# An antibody Fv against an expansin-like protein

The target is an expansin-like CBD domain-containing protein from Actinomycetes, possibly just one domain of it. The site spans strands and loops, mixing nonpolar side chains with a few charged ones.

Target sequence: MRYTMNGIPGLNRLTVISNSRWPVKQVSIKGTNTGWLPMLRDVGMTFTTAALLEGQALSIKVVDTHDRTVTSNDVFPANWSFGQTATAPGF

Starting heavy and light variable domains: VH: QVQLVQSGAEVKKPGSSVKVSCKASGGSFSNYLISWVRQAPGQGLEWMGGIVPSFGLANYAQKFQGRVTITADESTSTAYMELSSLRSEDTAVYYCARTPTQYAGWYFDVWGQGTTVTVSS VL: QSVLTQPPSVSEAPRQRVTISCSGSSSNIGFFAVNWYQQLPGKAPKLLIYYNNKRPSGVSDRFSGSKSGTSASLAISGLQSEDEADYYCAALDLRLLGIVFGGGTQLTVL

The two are predicted to dock like this:
Amino acid sequence: MRYTMNGIPGLNRLTVISNSRWPVKQVSIKGTNTGWLPMLRDVGMTFTTAALLEGQALSIKVVDTHDRTVTSNDVFPANWSFGQTATAPGF
Amino acid sequence: QVQLVQSGAEVKKPGSSVKVSCKASGGSFSNYLISWVRQAPGQGLEWMGGIVPSFGLANYAQKFQGRVTITADESTSTAYMELSSLRSEDTAVYYCARTPTQYAGWYFDVWGQGTTVTVSS
Amino acid sequence: QSVLTQPPSVSEAPRQRVTISCSGSSSNIGFFAVNWYQQLPGKAPKLLIYYNNKRPSGVSDRFSGSKSGTSASLAISGLQSEDEADYYCAALDLRLLGIVFGGGTQLTVL
């Protein structure tokens, strides 16, 4: 899995490059100060949340159209910045 | 219960700058966006920008980019908005607002009392 | 010109119901939640409805919000003279990267 975080504080735009055979159905994100938050699909493989995520380690959950799930725990460290790319094991 | 208290009214000449303060008391200031919204006489509300005080990260509406500077001092729980190169069209009431952010949007849950800025020659 | 479109004014008799419309686009109301603010004459705005249809503590259940597609509506039932105010819809806009407001609706209770 490869993730790139762009945007501004309070408007996070996550690009997801999945290694699944199947399309991405759902993406959720969790900061150390949040629960699991659903992300809204913008265009293509870009997913958005308006939550404040600064200063938090971020975990990402990806579900494909065959209900297979990959959870990338703390894939972004707490000191992440916009423009950063992170990688994790795939499906 | 948080309250936002703003600095007093200002009368300014064209071409000058104004700096308005917004002090939070009685509640959380960290982990919120603090927004600035203005309202010209007889007109609607206009978002100018905001800041995350804990990180000093500011965002600006495109219309104000280059003229507005938003800062914060977390130790005093105070946000500031400075508008430069003032014109008569900048005559307005300026509000600060605490802005909770969640996955589906932003909203302004607490507003300051407003600061009247008058720009006249 | 405001990004979100509201009627400039609405009026209705006491104890009746009024609705205030708010029309946007896929980059704002169609993507993010809608909020409503009440501004009494000479006062700062006040949060009335957030996340399309939720009321903050202290807001009467006479106020309700709804959203469908790229449009939203504020409904006020049991109209009282104290409801005379300006009402603004607002939403985050994905393209403009910030909050957009409606032009405001002046409510008169006749």
């Amino acid at each position: 899995m490869r993730y790139t975080m762009n945007g501004i504080p309070g408007l996070n735009r996550l690009t997801v490059i999945s290694n699944s055979r199947w399309p991405v159905k759902q993406v959720s994100i969790k900061g150390t100060n949040t629960g699991w938050l659903p992300m809204l699909r913008d265009v293509g493989m870009t997913f958005t949340t308006a939550a404040l995520l600064e200063g938090q380690a971020l975990s990402i959950k990806v579900v494909d159209t065959h209900d297979r799930t990959v959870t990338s725990n703390d894939v972004f460290p707490a000191n992440w910045s916009f423009g950063q790319t992170a990688t994790a094991p795939g499906f | 219960q948080v309250q936002l208290v703003q600095s007093g009214a200002e009368v300014k000449k064209p071409g000058s700058s104004v700096k308005v303060s917004c002090k939070a008391s009685g509640g959380s200031f960290s982990n919120y966006l603090i927004s600035w919204v203005r309202q010209a006489p007889g007109q609607g509300l206009e978002w100018m920008g905001g800041i995350v005080p804990s990180f000093g990260l500011a965002n600006y509406a495109q219309k104000f980019q280059g003229r507005v500077t938003i800062t914060a001092d977390e130790s005093t729980s105070t946000a500031y908005m400075e508008l430069s190169s003032l014109r008569s069209e900048d005559t307005a009431v300026y509000y600060c607002a605490r802005t909770p952010t969640q996955y589906a949007g932003w909203y302004f849950d607490v507003w300051g009392q407003g600061t009247t800025v008058t720009v006249s020659s | 010109q405001s990004v979100l479109t509201q009627p400039p004014s609405v009026s209705e008799a006491p104890r009746q119901r009024v609705t205030i419309s708010c029309s946007g686009s896929s980059s704002n109301i169609g993507f993010f939640a809608v909020n409503w603010y009440q501004q009494l004459p000479g006062k700062a705005p006040k949060l009335l409805i957030y996340y399309n249809n939720k009321r903050p503590s202290g807001v009467s259940d006479r106020f309700s919000g709804s959203k469908s597609g790229t449009s939203a509506s504020l409904a006020i039932s049991g109209l009282q003279s104290e409801d005379e105010a300006d009402y603004y819809c607002a939403a985050l806009d994905l393209r403009l990267l910030g909050i957009v407001f409606g032009g405001g609706t002046q409510l008169t209770v006749l």

Numbering is sequential along each chain, not by an antibody scheme. The structures here are modeled, so read every effect on binding as a prediction, not a measurement.

## The two flanks, around target P9 and D42

Q: Step 1 combines heavy-chain L33M with light-chain F31I. L33 has no steady contact, while F31 lies against target L40, R41, D42 and T48. How does the pair fare?

A: It ranks higher than the start, and both replacements are kept. M33 grazes target P9, I31 retains L40 and D42, and light-chain L94 gains L11. Heavy-chain T101 and Q102 lose hydrogen bonds to the target backbone, so the contacts do not readily explain the gain.

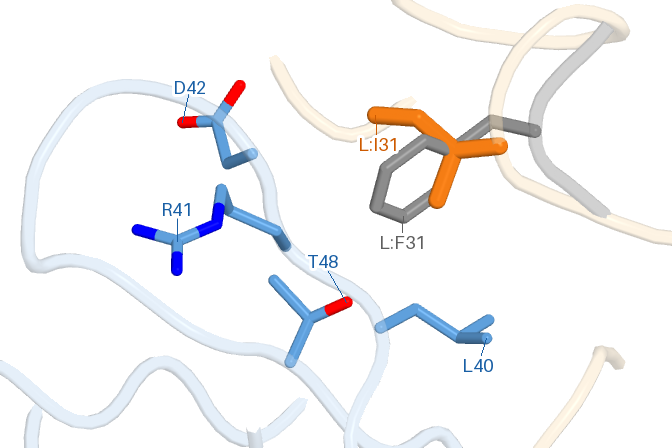
Light-chain F31I, with the old side chain gray, the new one orange, and target L40, R41, D42 and T48 blue. In every panel, a dashed line is a polar contact in that particular model; the discussion ignores those that don't recur across predictions.

Q: Heavy-chain N59 rests on target I8. What does N59Y do in step 2?

A: The variant ranks far lower than the best design so far and is dropped. It has no reliable modeled pose. A tyrosine ring may be too bulky where the small amide fits.

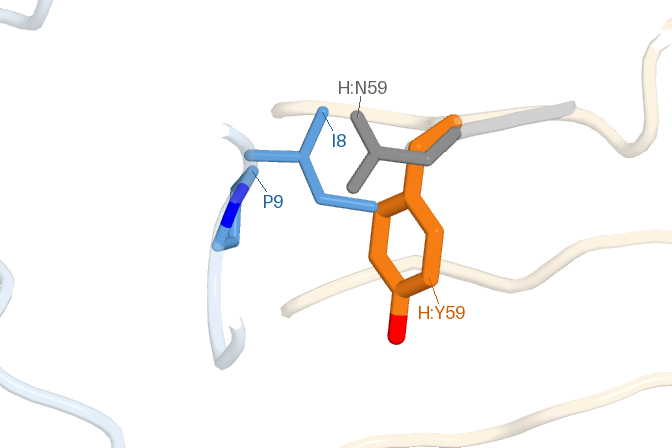
Heavy-chain N59Y beside target I8 and P9.

Q: Step 3 makes heavy-chain V52I and Q102G. V52 touches target L52, and Q102 only brushes A50 and A51. What follows?

A: This design ranks higher, and both replacements carry forward. I52 reaches target P9 as well as L52, while G102 forms a backbone hydrogen bond with A51. Heavy-chain Y103 gains L40, and light-chain L97 shifts from L11 to I8. Fuller nonpolar packing and a more flexible backbone could each contribute.

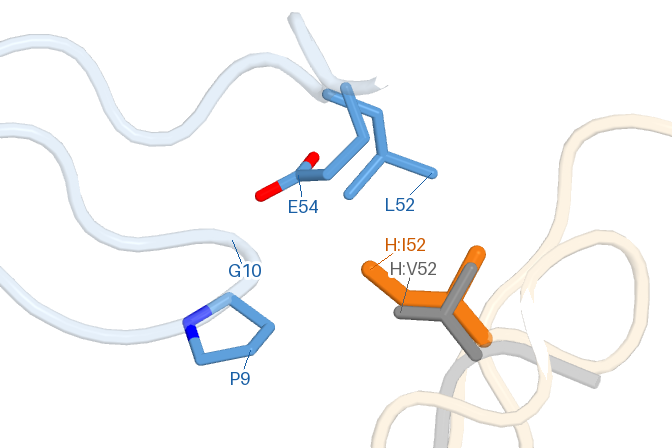
Heavy-chain V52I among target P9, G10, L52 and E54.

Q: Heavy-chain I52 sits against target P9 and L52. How does I52E compare in step 4?

A: It ranks far lower, so isoleucine stays. E52 holds no steady contact. A carboxylate probably suits this nonpolar patch poorly, and nearby target E54 may repel it.

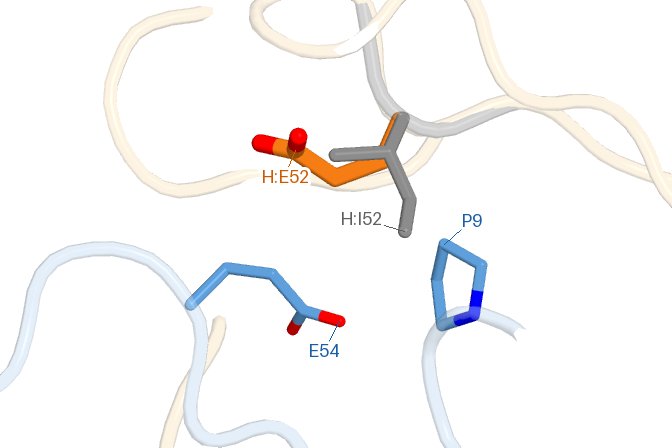
Heavy-chain I52E near target P9 and E54, with the old binder laid onto the new pose.

## The CDR3 loops and their neighbors

Q: Step 5 pairs heavy-chain T101I with light-chain L94K. T101 touches target L52, and L94 covers L11, R13, D42 and T48. What is the result?

A: The pair ranks far lower and is discarded, with its placement on the target uncertain. Lysine could pair with D42, but it would also bring positive charge near R13 and might disturb leucine's packing. T101I may equally be responsible.

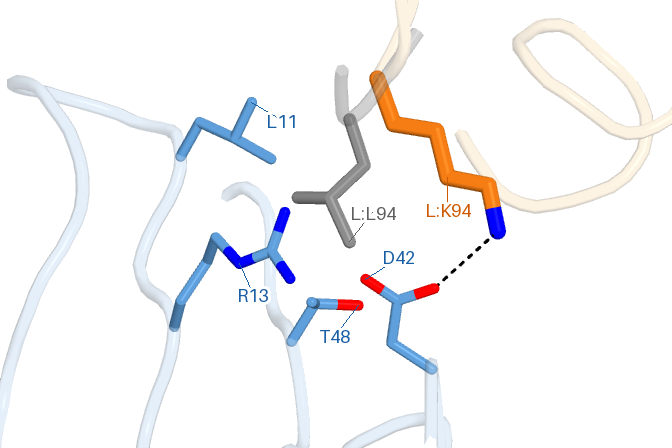
Light-chain L94K with target L11, R13, D42 and T48.

Q: Step 6 tries light-chain L94H and L97Y. L94 has those same partners, and L97 touches target I8. Where does this land?

A: Far lower in rank, so both leucines remain. H94 keeps target L11 and hydrogen-bonds to D42 but gives up R13 and T48. Y97 spreads over G7, I8 and L11. The new contacts apparently do not compensate for a poorer fit of one or both rings.

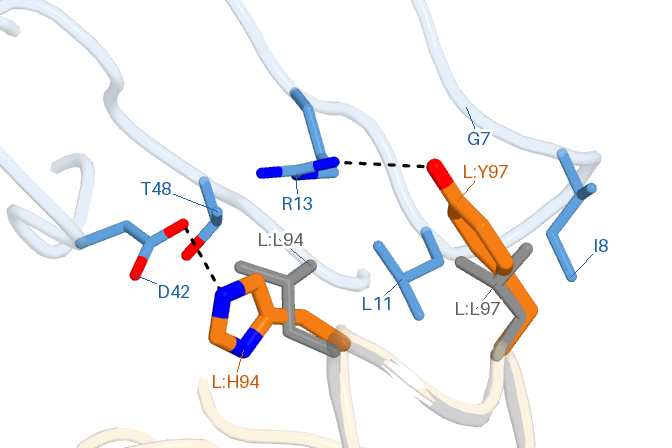
Light-chain L94H and L97Y with target G7, I8, L11, R13, D42 and T48.

Q: Heavy-chain I52 contacts target P9 and L52, and light-chain L92 contacts L11. What comes of I52V with L92E in step 7?

A: The design ranks far lower, has no dependable pose and is set aside. Valine was compatible with a pose earlier, so suspicion falls on placing a charge against nonpolar L11, though this step does not isolate it.

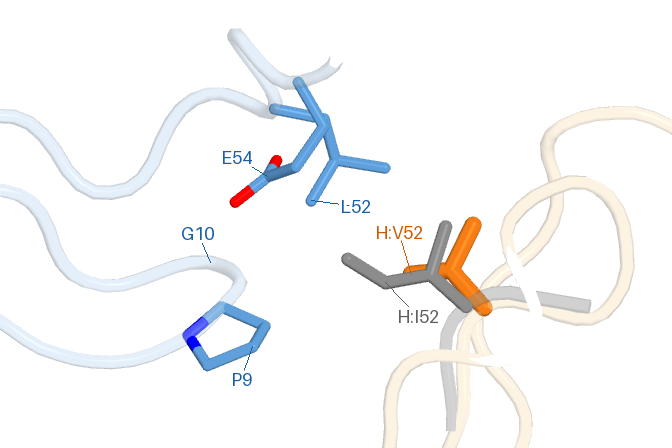
Heavy-chain I52V with target P9, G10, L52 and E54, the variant laid onto the earlier design's pose.

Q: Step 8 makes heavy-chain A58N and light-chain G98F. A58 skims target P9, and G98 has no lasting contact. What happens?

A: The variant ranks far lower and is not kept. Its binding position is unresolved. The old contacts explain little, but larger side chains might distort the binder's own loops, particularly in place of glycine.

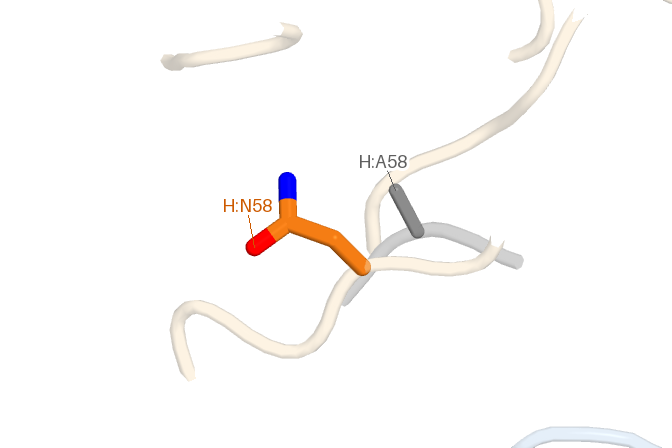
Heavy-chain A58N, with no target residue close enough to draw.

Q: Light-chain L97 leans on target I8. How does L97P fare in step 9?

A: It ranks higher and joins the best design so far. P97 still meets I8, and heavy-chain I52 gains target E54. Proline may steady the loop while preserving a compact nonpolar contact.

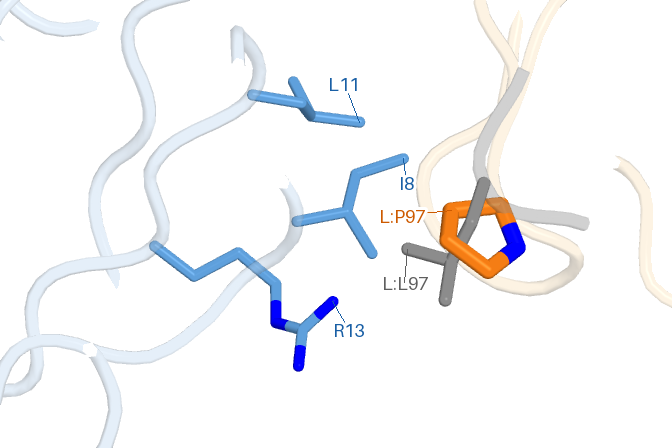
Light-chain L97P near target I8, L11 and R13.

## The target's loops and the strands beside them

Q: Step 10 brings heavy-chain L57N and G102W. L57 lies on target P9 and E54, and the G102 backbone bonds to A51. How do they compare?

A: They rank far lower, and neither is retained. N57 and W102 both lack steady contacts, and heavy-chain I52 loses E54. Asparagine probably covers P9 poorly, while tryptophan may prevent the close backbone approach to A51.

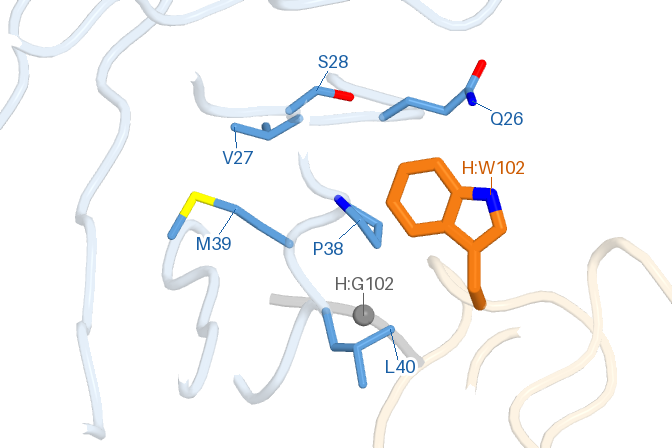
Heavy-chain G102W with target Q26, V27, S28, P38, M39 and L40, the old binder laid onto the new pose.

Q: Light-chain F32 touches target L11 and T48, and light-chain L92 also meets L11. What do F32Y and L92V do in step 11?

A: Modest as they look, they rank far lower and are dropped. No trustworthy pose emerges. The fit around L11 may leave little tolerance for an added hydroxyl or a shorter side chain.

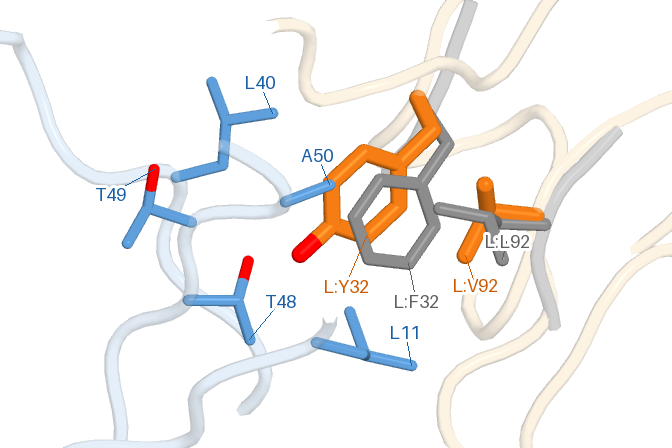
Light-chain F32Y and L92V with target L11, L40, T48, T49 and A50, the variant laid onto the earlier design's pose.

Q: Step 12 tries heavy-chain L57G and G102K, where the old residues contact target P9 and E54, and A51, respectively. What is the outcome?

A: The design ranks lower, so L57 and G102 stay. G57 only grazes P9, and K102 brushes A50 and A51 without the hydrogen bond. Heavy-chain M33, I52 and F55 lose target L52, E54 and G55, respectively, suggesting that this whole flank loosens.

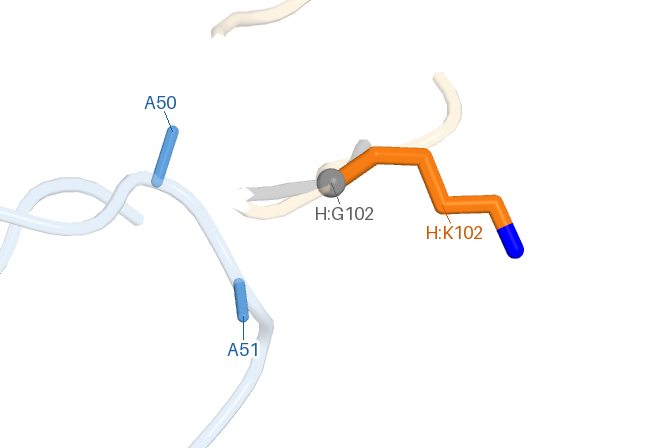
Heavy-chain G102K beside target A50 and A51.

Q: Heavy-chain Y103 covers target P38 and L40 and bonds backbone to backbone with A50. Light-chain R95 forms a salt bridge with target D42. What about Y103P with R95S in step 13?

A: This pair ranks far lower and is abandoned, with no convincing pose. Proline lacks both the aromatic ring and a backbone NH, and serine cannot form a salt bridge. Either could account for the drop.

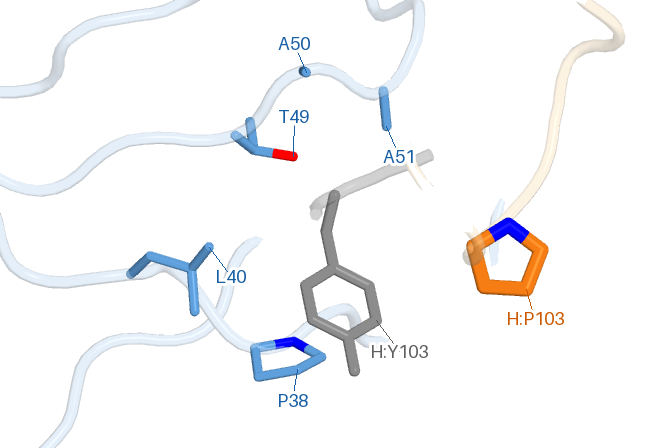
Heavy-chain Y103P with target P38, L40, T49, A50 and A51, the variant laid onto the earlier design's pose.

Q: Step 14 combines heavy-chain I52L with light-chain R95N. I52 touches target P9, L52 and E54, and R95 pairs with D42. How does it rank?

A: Far lower, leaving the best design so far unchanged. The binder's new leucine misses P9, and N95 makes no steady contact. Heavy-chain W106 gains target I8, but heavy-chain Y103 loses L40 and light-chain F32 loses L11 and T48. Altered branching or the missing charge may shift the binder.

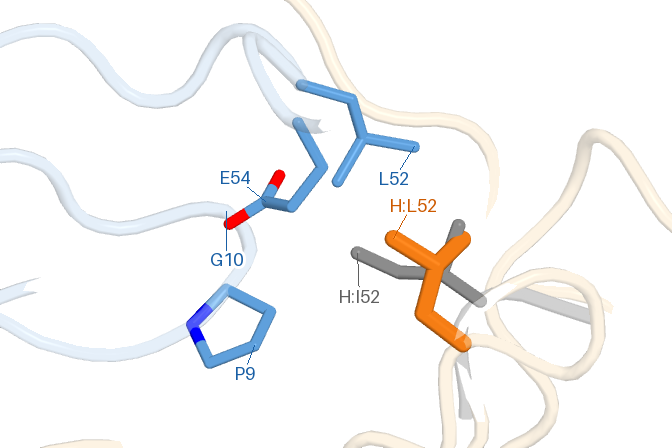
Heavy-chain I52L among target P9, G10, L52 and E54.

Q: Heavy-chain L57 rests on target P9 and E54, while A58 lightly touches P9. What follows from L57N and A58V in step 15?

A: The variant ranks far lower, cannot be placed reliably and is not adopted. Asparagine at 57 again accompanies a large drop, consistent with a preference for nonpolar cover, but it is never tested alone.

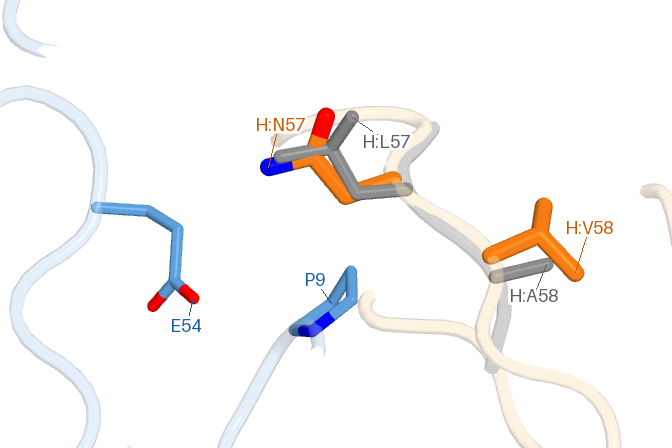
Heavy-chain L57N and A58V near target P9 and E54, the variant laid onto the earlier design's pose.

Q: Step 16 makes heavy-chain L57F and Y103H. L57 contacts target P9 and E54, and Y103 contacts P38, L40 and the A50 backbone. What is the effect?

A: It ranks lower, and both replacements are dropped. F57 keeps leucine's partners, and H103 keeps P38 and the A50 bond but loses L40. The smaller, more polar histidine may be the cause, although phenylalanine could also fit less well.

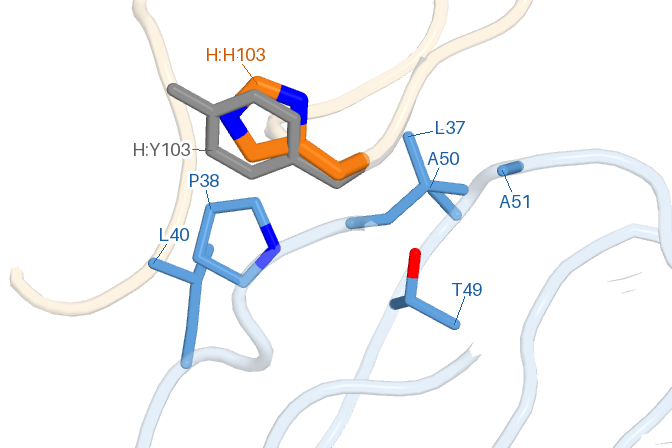
Heavy-chain Y103H with target L37, P38, L40, T49, A50 and A51.

## The whole interface

The best design overall comes from step 9 and carries heavy-chain L33M, V52I and Q102G with light-chain F31I and L97P. It ranks far higher than the start, and its interface is predicted with confidence.

Its sequences: VH: QVQLVQSGAEVKKPGSSVKVSCKASGGSFSNYMISWVRQAPGQGLEWMGGIIPSFGLANYAQKFQGRVTITADESTSTAYMELSSLRSEDTAVYYCARTPTGYAGWYFDVWGQGTTVTVSS VL: QSVLTQPPSVSEAPRQRVTISCSGSSSNIGIFAVNWYQQLPGKAPKLLIYYNNKRPSGVSDRFSGSKSGTSASLAISGLQSEDEADYYCAALDLRLPGIVFGGGTQLTVL

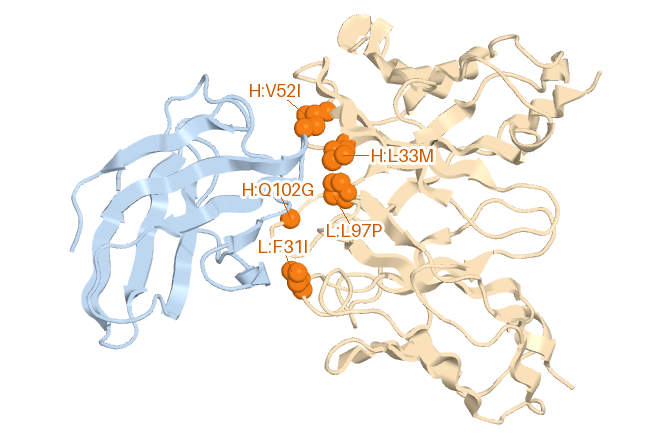
The final complex, with the target pale blue, the binder pale orange, and side chains that differ from the start as orange spheres.

The predictions favor nonpolar cover over target P9, L52, E54 and G55, shared among heavy-chain M33, I52, F55 and L57. Target I8 is met by compact residues, heavy-chain N59 and light-chain P97, and N59 also bonds to the P9 backbone.

Along target A50 to L52, they favor small heavy-chain T101 and G102, followed by aromatic Y103 reaching P38 and L40. G102 and Y103 pair with the target backbone, and heavy-chain W106 bonds to it at G10 and A50.

Around target L11, L40 and T48, the favored light-chain residues are nonpolar I31, F32, L92 and L94, with positively charged R95 facing D42.

The clearest things to avoid, each modeled alone, are glutamate at heavy-chain 52 and tyrosine at heavy-chain 59. Paired replacements suggest, less certainly, avoiding polar groups against target L11, large side chains at heavy-chain 102, reduced nonpolar cover at heavy-chain 57 or 103, and loss of the D42 salt bridge.